Researcher: The target is glutaredoxin: MKVEIYGIPENVHKCYGCIEAQKLLKEKGIEYVFYPVLKEAKNDLGFEYDRPRIQELAKRARQRSLAFQYPRIFVDEKLIGGYLQLKQLIGD

The starting antibody Fv, numbered sequentially along each chain, is: VH: QVQLQQPGTELVNPGASLKMSCKTSGYTFTDFKIHWVKQTPGQGLEWIGAIDPEDGVTSYSQKFKGKATLTTDTSSSTAYMQLSSLTSEDSAVYYCARLKKARFDYWGQGTSVTVSS VL: QIVLTQSPSSLAVSVGEKVTLSCKSSQSLLIPVVGRDVLAWYQQKSGRSPKLLLHWASTRHSGVPDRFTGSGSGTDFTLTISSVKAEDLAVYYCQQFYSKYKTFGGGTKLEIK

Predicted starting complex, target first:
Amino acid sequence: MKVEIYGIPENVHKCYGCIEAQKLLKEKGIEYVFYPVLKEAKNDLGFEYDRPRIQELAKRARQRSLAFQYPRIFVDEKLIGGYLQLKQLIGD
Amino acid sequence: QVQLQQPGTELVNPGASLKMSCKTSGYTFTDFKIHWVKQTPGQGLEWIGAIDPEDGVTSYSQKFKGKATLTTDTSSSTAYMQLSSLTSEDSAVYYCARLKKARFDYWGQGTSVTVSS
Amino acid sequence: QIVLTQSPSSLAVSVGEKVTLSCKSSQSLLIPVVGRDVLAWYQQKSGRSPKLLLHWASTRHSGVPDRFTGSGSGTDFTLTISSVKAEDLAVYYCQQFYSKYKTFGGGTKLEIK
Repeated sequence: MKVEIYGIPENVHKCYGCIEAQKLLKEKGIEYVFYPVLKEAKNDLGFEYDRPRIQELAKRARQRSLAFQYPRIFVDEKLIGGYLQLKQLIGD
Repeated sequence: QVQLQQPGTELVNPGASLKMSCKTSGYTFTDFKIHWVKQTPGQGLEWIGAIDPEDGVTSYSQKFKGKATLTTDTSSSTAYMQLSSLTSEDSAVYYCARLKKARFDYWGQGTSVTVSS
Repeated sequence: QIVLTQSPSSLAVSVGEKVTLSCKSSQSLLIPVVGRDVLAWYQQKSGRSPKLLLHWASTRHSGVPDRFTGSGSGTDFTLTISSVKAEDLAVYYCQQFYSKYKTFGGGTKLEIK
């Protein structure tokens, strides 16, 4: 099972779904790769888009818009959705 | 332990210029922008502008362009605001504040400026 | 420019009462990628500098009592004090960080009967 998460890293901004998805995968002993879509920046908000990463996500998700809800989770190269979908797939 | 120290009061003549200080301590001065805010009873809190101590880049509210000039001295961890051509309209309390990720988390105690009539 | 309108302009309540303060923005403050609104709340006691209470509309700053809560999204925001204490006598301001040009609400003066 290959799991990839596109999400907001906790050091940039708190994303409940991103945190809970990683927690669940760790509890189940499932390895995953986390792809941050935001990076720290010295601006008023304190972050900016990782534009190449979001463009990659849009291509994989077959979505024209770059507006996503996070996290976006792929299992075996298939987009399954966010935390709730992951919980349905591997949760108790 | 983060502190922004400002002089308490300044009395100045009309037409003069005033340079006020905001001395910082308890953090790395160049890591955060310093913003300046004017407070009057009639107009409340008004944003003046900001300076990045790392590179000296400034931004100003439209209302305060030409009135305020922001500078820093990294060797003393101090930000400065100069107000030019003072009038009674410039009588106010002026705050400096540290910007941290969409919030002003620390403020100076304010400098009360009175432009004598 | 983004205009923030606070209401009421003032109110007086007794200790222990619940207080709700409004801040309305002329445009949405939502940042879609994070699903959060770039609005801060400050408390200012007479003769003192403002103090940060909340940021991102609902996140309490370190050391702020949990009786202070923030809610709302988009253009309508609320600061709630669940049980007012005498020390809460202050003016409360909202502020947006959505644009480069920061603006503050006009404030709400909270008095204690």

Modeller: All structures and binding outcomes here are computed predictions, not measurements.

Researcher: What happens to binding with heavy-chain threonine 30 to glutamine and aspartate 31 to glutamine, plus light-chain tryptophan 56 to glutamine?

Modeller: Predicted binding decreases. The heavy-chain contacts hardly change. But Trp56 in CDR-L2 lies against the target's His13, Leu45 and Phe47, whereas glutamine only grazes His13. Losing that broad aromatic surface is the likeliest cause.

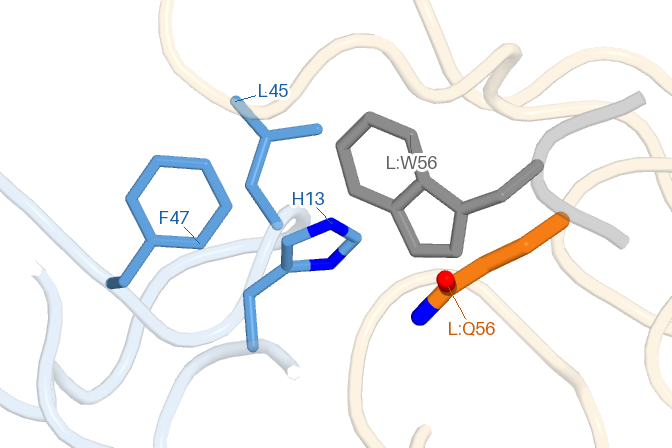
Light-chain tryptophan 56 to glutamine near target His13, Leu45 and Phe47, with the old side chain gray, the new orange and the target blue. Only one of the repeated predictions is pictured each time, with dashes for its possible hydrogen bonds; a bond that most other predictions lack is treated as absent in the text.

Researcher: Do heavy-chain threonine 30 to glutamate and aspartate 52 to phenylalanine weaken or strengthen binding?

Modeller: Neither; it's predicted to hold steady, so the working design stays. A backbone hydrogen bond and a salt bridge to target Lys42 disappear, but heavy-chain Phe52 and Glu54 now rest against that lysine, perhaps compensating.

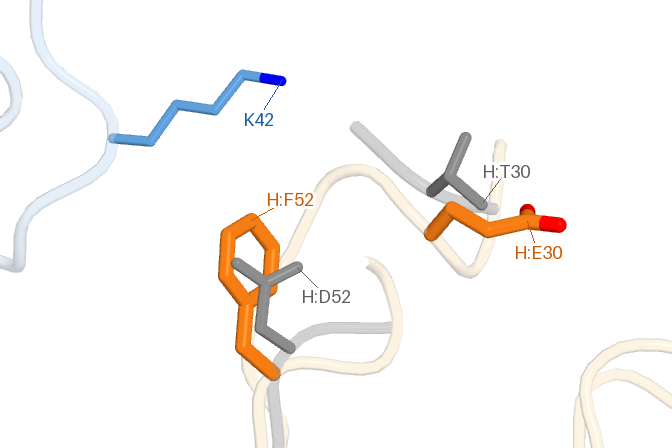
Heavy-chain aspartate 52 to phenylalanine and threonine 30 to glutamate, with target Lys42.

Researcher: Would I regret ordering heavy-chain threonine 30 to lysine with light-chain valine 34 to isoleucine?

Modeller: Not really; modelled binding is unchanged, and neither is kept. Lys30 retains the backbone bond to target Lys42, and the similarly hydrophobic Ile34 still meets target His13 and Phe47.

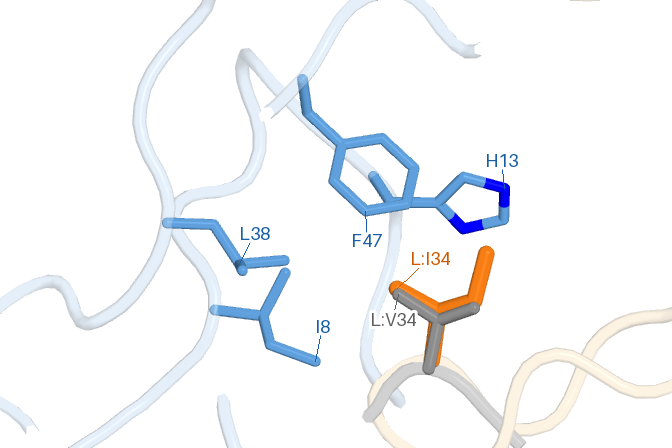
Light-chain valine 34 to isoleucine, with target Ile8, His13, Leu38 and Phe47.

Researcher: Does binding get worse or better with light-chain proline 32 to leucine and valine 33 to alanine?

Modeller: Better, the prediction says, and this becomes the working design. In CDR-L1, Pro32 has no lasting contact, while leucine reaches the target's Ala67, Phe68 and Gln69 loop. Ala33 gives up target Leu38 but keeps Tyr49 and Tyr70. The newly covered loop plausibly outweighs that loss.

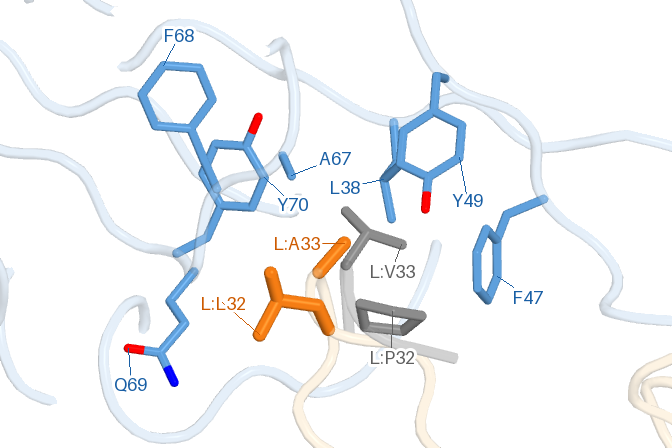
Light-chain valine 33 to alanine and proline 32 to leucine, with target Leu38, Tyr49 and Ala67 through Tyr70.

Researcher: Is the candidate with heavy-chain lysine 33 to arginine and leucine 99 to asparagine a poorer binder than the working design?

Modeller: No, it's predicted to be equivalent, and isn't adopted. Arg33 gains a salt bridge to target Asp44, and Asn99 and heavy-chain His35 hydrogen-bond to that residue. Light-chain Trp56 loses target Leu45, which may offset this.

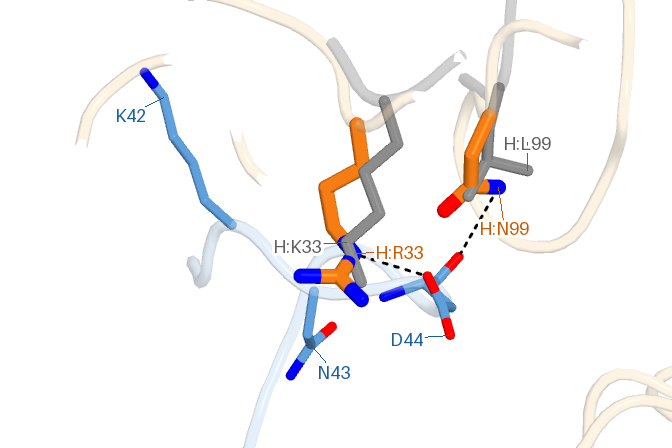
Heavy-chain lysine 33 to arginine and leucine 99 to asparagine, with target Lys42, Asn43 and Asp44.

Researcher: What follows from heavy-chain aspartate 31 to glutamate, plus light-chain isoleucine 31 to threonine, alanine 33 to leucine and valine 34 to glycine?

Modeller: Computed binding falls. Leu33 reaches more hydrophobic target surface, but Gly34 trades side-chain contact with target His13 and Phe47 for a backbone bond to Phe68. Light-chain Leu32 also leaves target Phe68 and Gln69 for Tyr49. The rearranged loop seems to fit less well.

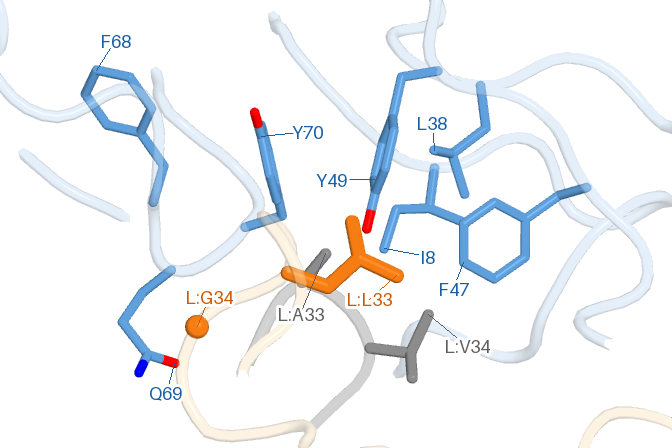
Light-chain alanine 33 to leucine and valine 34 to glycine, with target Ile8, Leu38, Phe47, Tyr49 and Phe68.

Researcher: Do light-chain leucine 32 to tyrosine and valine 34 to threonine strengthen or weaken binding?

Modeller: They weaken it in the model. Tyr32 meets the same target residues as leucine, but Thr34 keeps His13 and loses Phe47. Its polar hydroxyl probably suits that ring less than valine's methyl does.

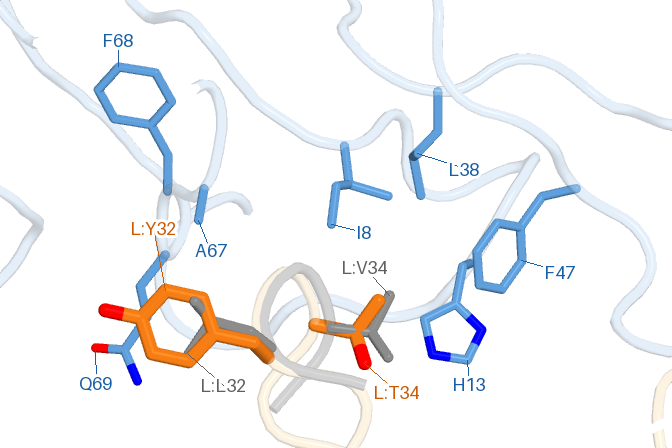
Light-chain valine 34 to threonine and leucine 32 to tyrosine, with target His13, Phe47 and Ala67 through Gln69.

Researcher: Would I regret heavy-chain threonine 30 to aspartate, glutamate 54 to leucine and lysine 101 to threonine, with light-chain valine 34 to glutamate?

Modeller: Probably; predicted binding is far worse, with no reliable placement on the target. Leu54 cannot keep glutamate's salt bridge to target Lys42, and Glu34 would put charge beside target Phe47. Either could hurt, but that is inference.

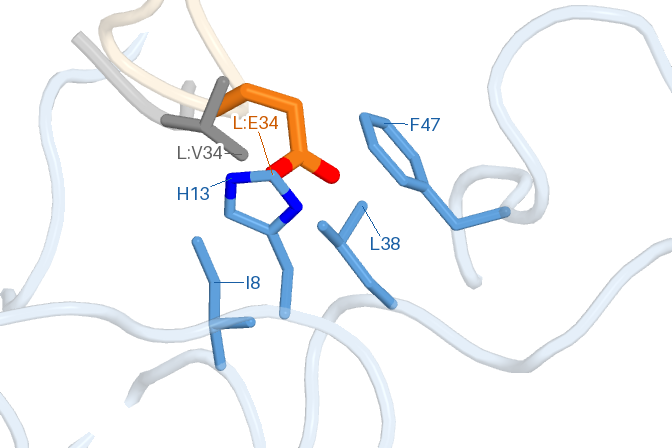
Light-chain valine 34 to glutamate, laid onto the earlier design's pose, with target Ile8, His13, Leu38 and Phe47.

Researcher: Is binding better or worse with heavy-chain lysine 33 to arginine and lysine 100 to tyrosine, plus light-chain phenylalanine 97 to leucine?

Modeller: Better, by prediction, and all are carried forward. Lys33 only brushes the target, whereas arginine bridges to Asp44 and hydrogen-bonds to the Lys42 backbone. Positions 100 and 97 hardly engage it before or after. Still, Arg33 brought no gain alongside Asn99, so it can't take sole credit.

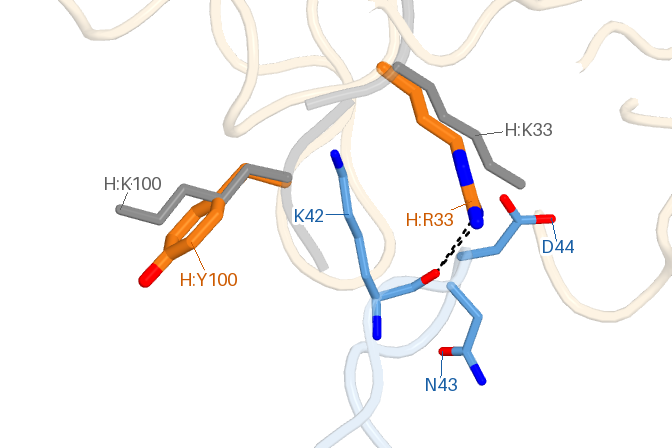
Heavy-chain lysine 33 to arginine and lysine 100 to tyrosine, with target Lys42, Asn43 and Asp44.

Researcher: Do heavy-chain phenylalanine 32 to histidine and leucine 99 to asparagine, with light-chain leucine 30 to tyrosine and lysine 100 to glutamate, make a poorer binder?

Modeller: No, a better one in the model, and the new working design. Leu99 in CDR-H3 merely lies against target Asp44; asparagine hydrogen-bonds to its backbone and side chain, and heavy-chain His35 joins in. Target Lys42 loses its bonds to heavy-chain Thr30, Arg33 and Asp52 but pairs with Asp31. His32 and Tyr30 make no lasting contact. The network around Asp44 may outweigh the like charge of nearby Glu100.

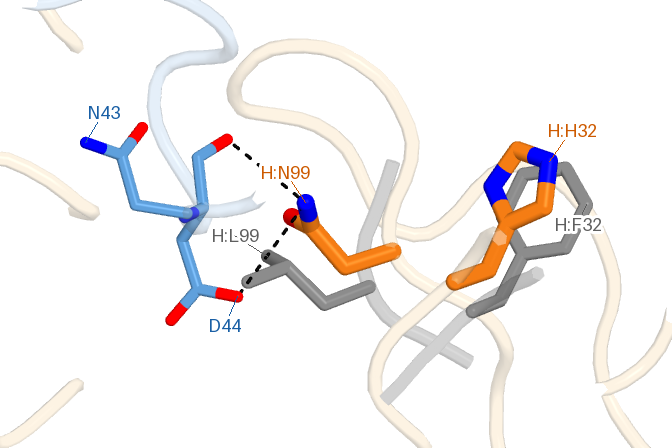
Heavy-chain leucine 99 to asparagine and phenylalanine 32 to histidine, with target Asn43 and Asp44.

Researcher: What happens with heavy-chain threonine 30 to tyrosine and glutamate 54 to serine, plus light-chain leucine 32 to phenylalanine?

Modeller: Predicted binding drops sharply. Position 30 stays marginal, but short, neutral Ser54 forfeits the salt bridge to target Lys42, and Phe32 loses target Gln69. Both losses may contribute.

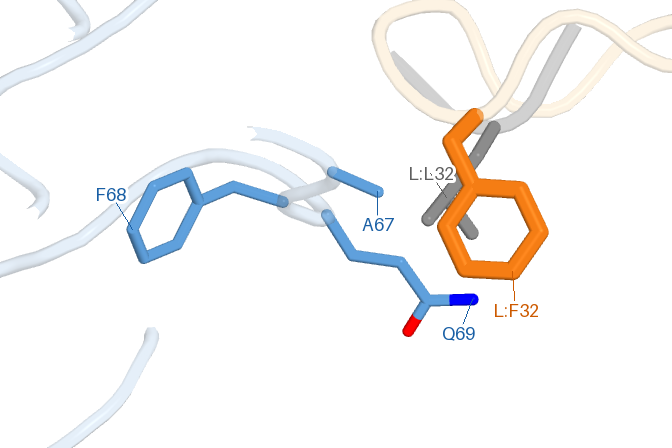
Light-chain leucine 32 to phenylalanine, with target Ala67, Phe68 and Gln69.

Researcher: Do light-chain alanine 33 to tryptophan and tryptophan 56 to glutamine weaken or strengthen binding?

Modeller: They weaken predicted binding greatly, leaving no trustworthy pose. Tryptophan may crowd target Tyr49 and Tyr70 where alanine fits, while Gln56 again removes the ring covering target His13, Leu45 and Phe47.

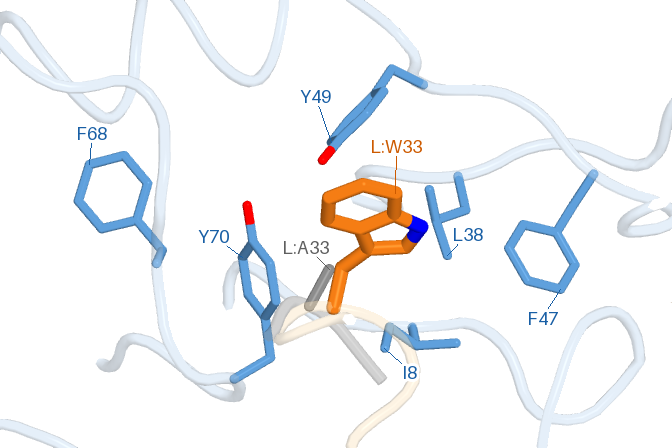
Light-chain alanine 33 to tryptophan, with target Leu38, Phe47, Tyr49, Phe68 and Tyr70.

Researcher: Are light-chain glycine 35 to asparagine and arginine 36 to aspartate something I'd regret ordering?

Modeller: No, modelled binding improves, and both join the working design. Arg36 only skims target His13, while aspartate sits against it and forms a hydrogen bond. A short carboxylate is a natural partner for histidine. Asn35, like glycine, has no lasting contact, though it could influence the loop's shape.

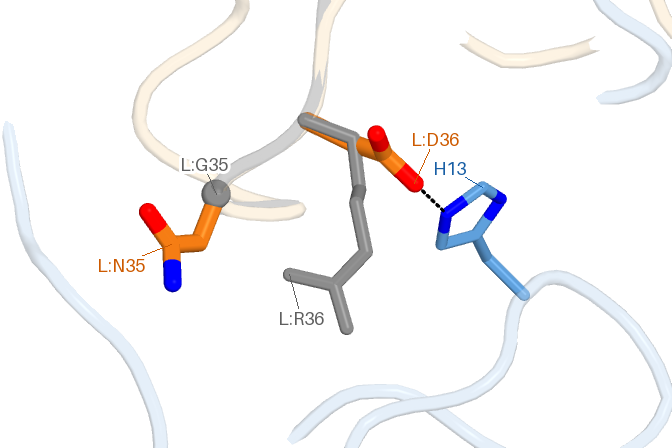
Light-chain arginine 36 to aspartate and glycine 35 to asparagine, with target His13.

Researcher: Does binding get worse or better with heavy-chain histidine 35 to phenylalanine and lysine 101 to asparagine?

Modeller: Much worse, as predicted. Phenylalanine cannot hydrogen-bond to target Asp44, and heavy-chain Asn99 loses its bonds there too. Asn101 drops lysine's bond to the target's Asn11 backbone. Contacts regained at target Lys42 apparently don't compensate.

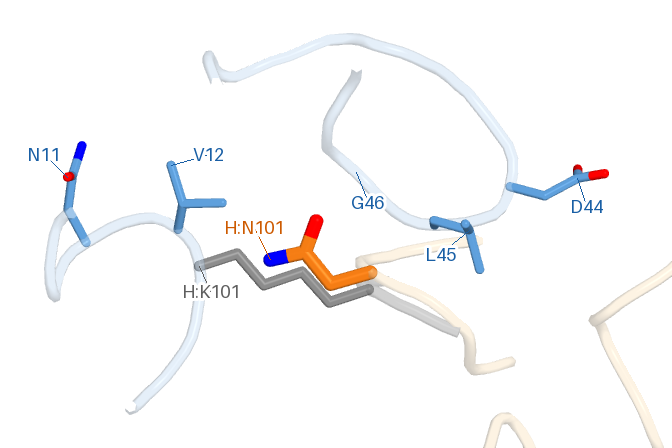
Heavy-chain lysine 101 to asparagine, with target Asn11, Val12 and Asp44 through Gly46.

Researcher: Is the candidate with heavy-chain lysine 101 to glutamate and light-chain leucine 32 to tryptophan a poorer binder?

Modeller: Yes, far poorer in the model. Glu101 cannot donate lysine's hydrogen bond to the target's Asn11 backbone. Trp32 keeps only target Ala67, and light-chain Ala33 loses target Tyr70, suggesting the large ring disturbs the fit.

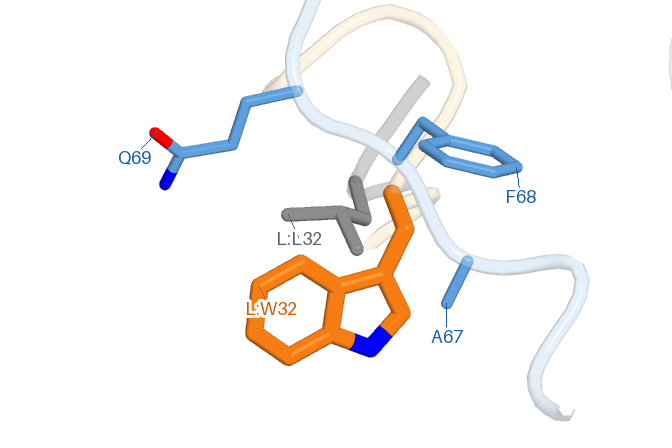
Light-chain leucine 32 to tryptophan, with target Ala67, Phe68 and Gln69.

Researcher: What happens with heavy-chain histidine 35 to phenylalanine, plus light-chain alanine 33 to arginine, valine 38 to isoleucine and lysine 102 to tyrosine?

Modeller: Computed binding decreases steeply. Target Asp44 loses the His35 bond, and its salt bridge with Lys102 becomes a hydrogen bond to tyrosine. Arg33 loses target Tyr70, while light-chain Ile38 and Ile31 slip off target Leu45. New contacts elsewhere in CDR-L1 seem unable to cover the losses.

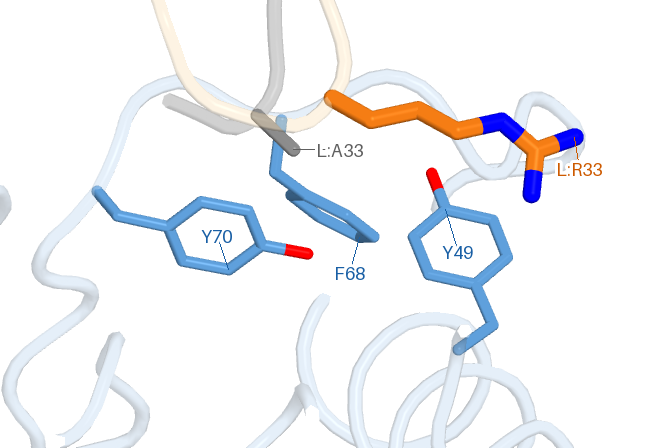
Light-chain alanine 33 to arginine, with target Tyr49, Phe68 and Tyr70.

Researcher: Do light-chain alanine 33 to valine and aspartate 36 to arginine strengthen or weaken binding?

Modeller: They weaken predicted binding. Valine adds target Leu38 and Phe47, but light-chain Leu32 loses target Gln69, and Arg36 gives up the hydrogen bond to target His13. The extra hydrophobic contact apparently doesn't repay that.

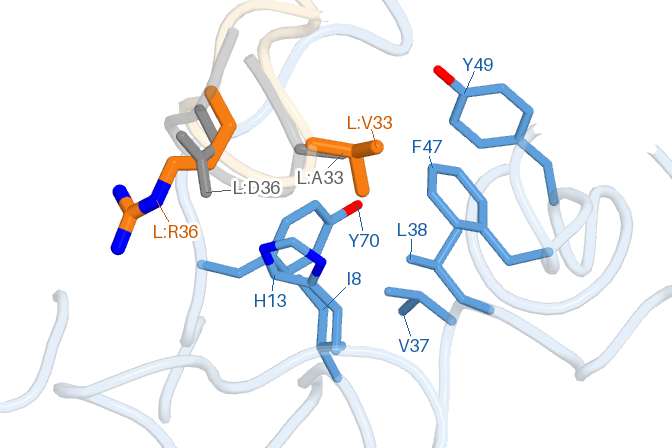
Light-chain alanine 33 to valine and aspartate 36 to arginine, with target His13, Leu38, Phe47, Tyr49 and Tyr70.

Researcher: Which design comes out best?

Modeller: The working design that gained light-chain Asn35 and Asp36. It has a confidently modelled interface and is predicted to bind far better than the start: VH: QVQLQQPGTELVNPGASLKMSCKTSGYTFTDHRIHWVKQTPGQGLEWIGAIDPEDGVTSYSQKFKGKATLTTDTSSSTAYMQLSSLTSEDSAVYYCARNYKARFDYWGQGTSVTVSS VL: QIVLTQSPSSLAVSVGEKVTLSCKSSQSLYILAVNDDVLAWYQQKSGRSPKLLLHWASTRHSGVPDRFTGSGSGTDFTLTISSVKAEDLAVYYCQQLYSEYKTFGGGTKLEIK

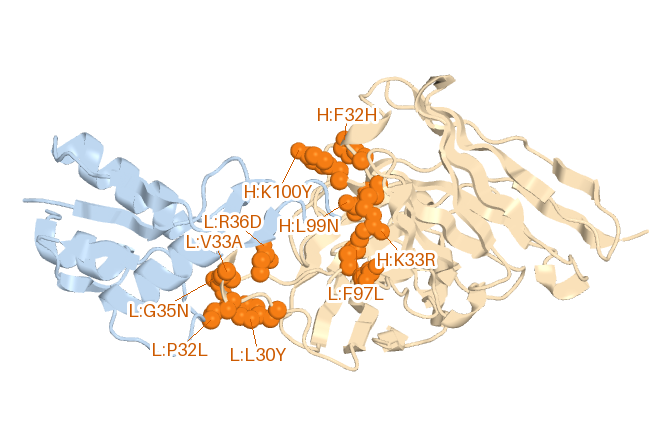
The whole final complex, target pale blue and binder pale orange, with side chains that differ from the start as orange spheres.

Researcher: What does this target want from a binder?

Modeller: The predictions favor surrounding target Asp44 with positive charges and hydrogen-bond donors: heavy-chain Arg33, His35 and Asn99, the Ala102 backbone, and light-chain Lys102. They favor acids facing target Lys42, at heavy-chain 31 and 54, and heavy-chain Lys101 reaching the target's Asn11 backbone.

On the light chain, they favor hydrophobic Ile31, Val34, Val38 and Trp56 over the target's His13, Leu45 and Phe47 patch, with Asp36 bonding to His13. Leu32 suits the target's Ala67 to Gln69 loop, and small Ala33 suits Tyr49 and Tyr70.

Since mutations always come in groups, the warnings are inferences. Avoid aromatics at light-chain 32, enlarging Ala33, polar residues or glycine at 34, and glutamine at 56. On the heavy chain, avoid giving up His35, Glu54 or Lys101.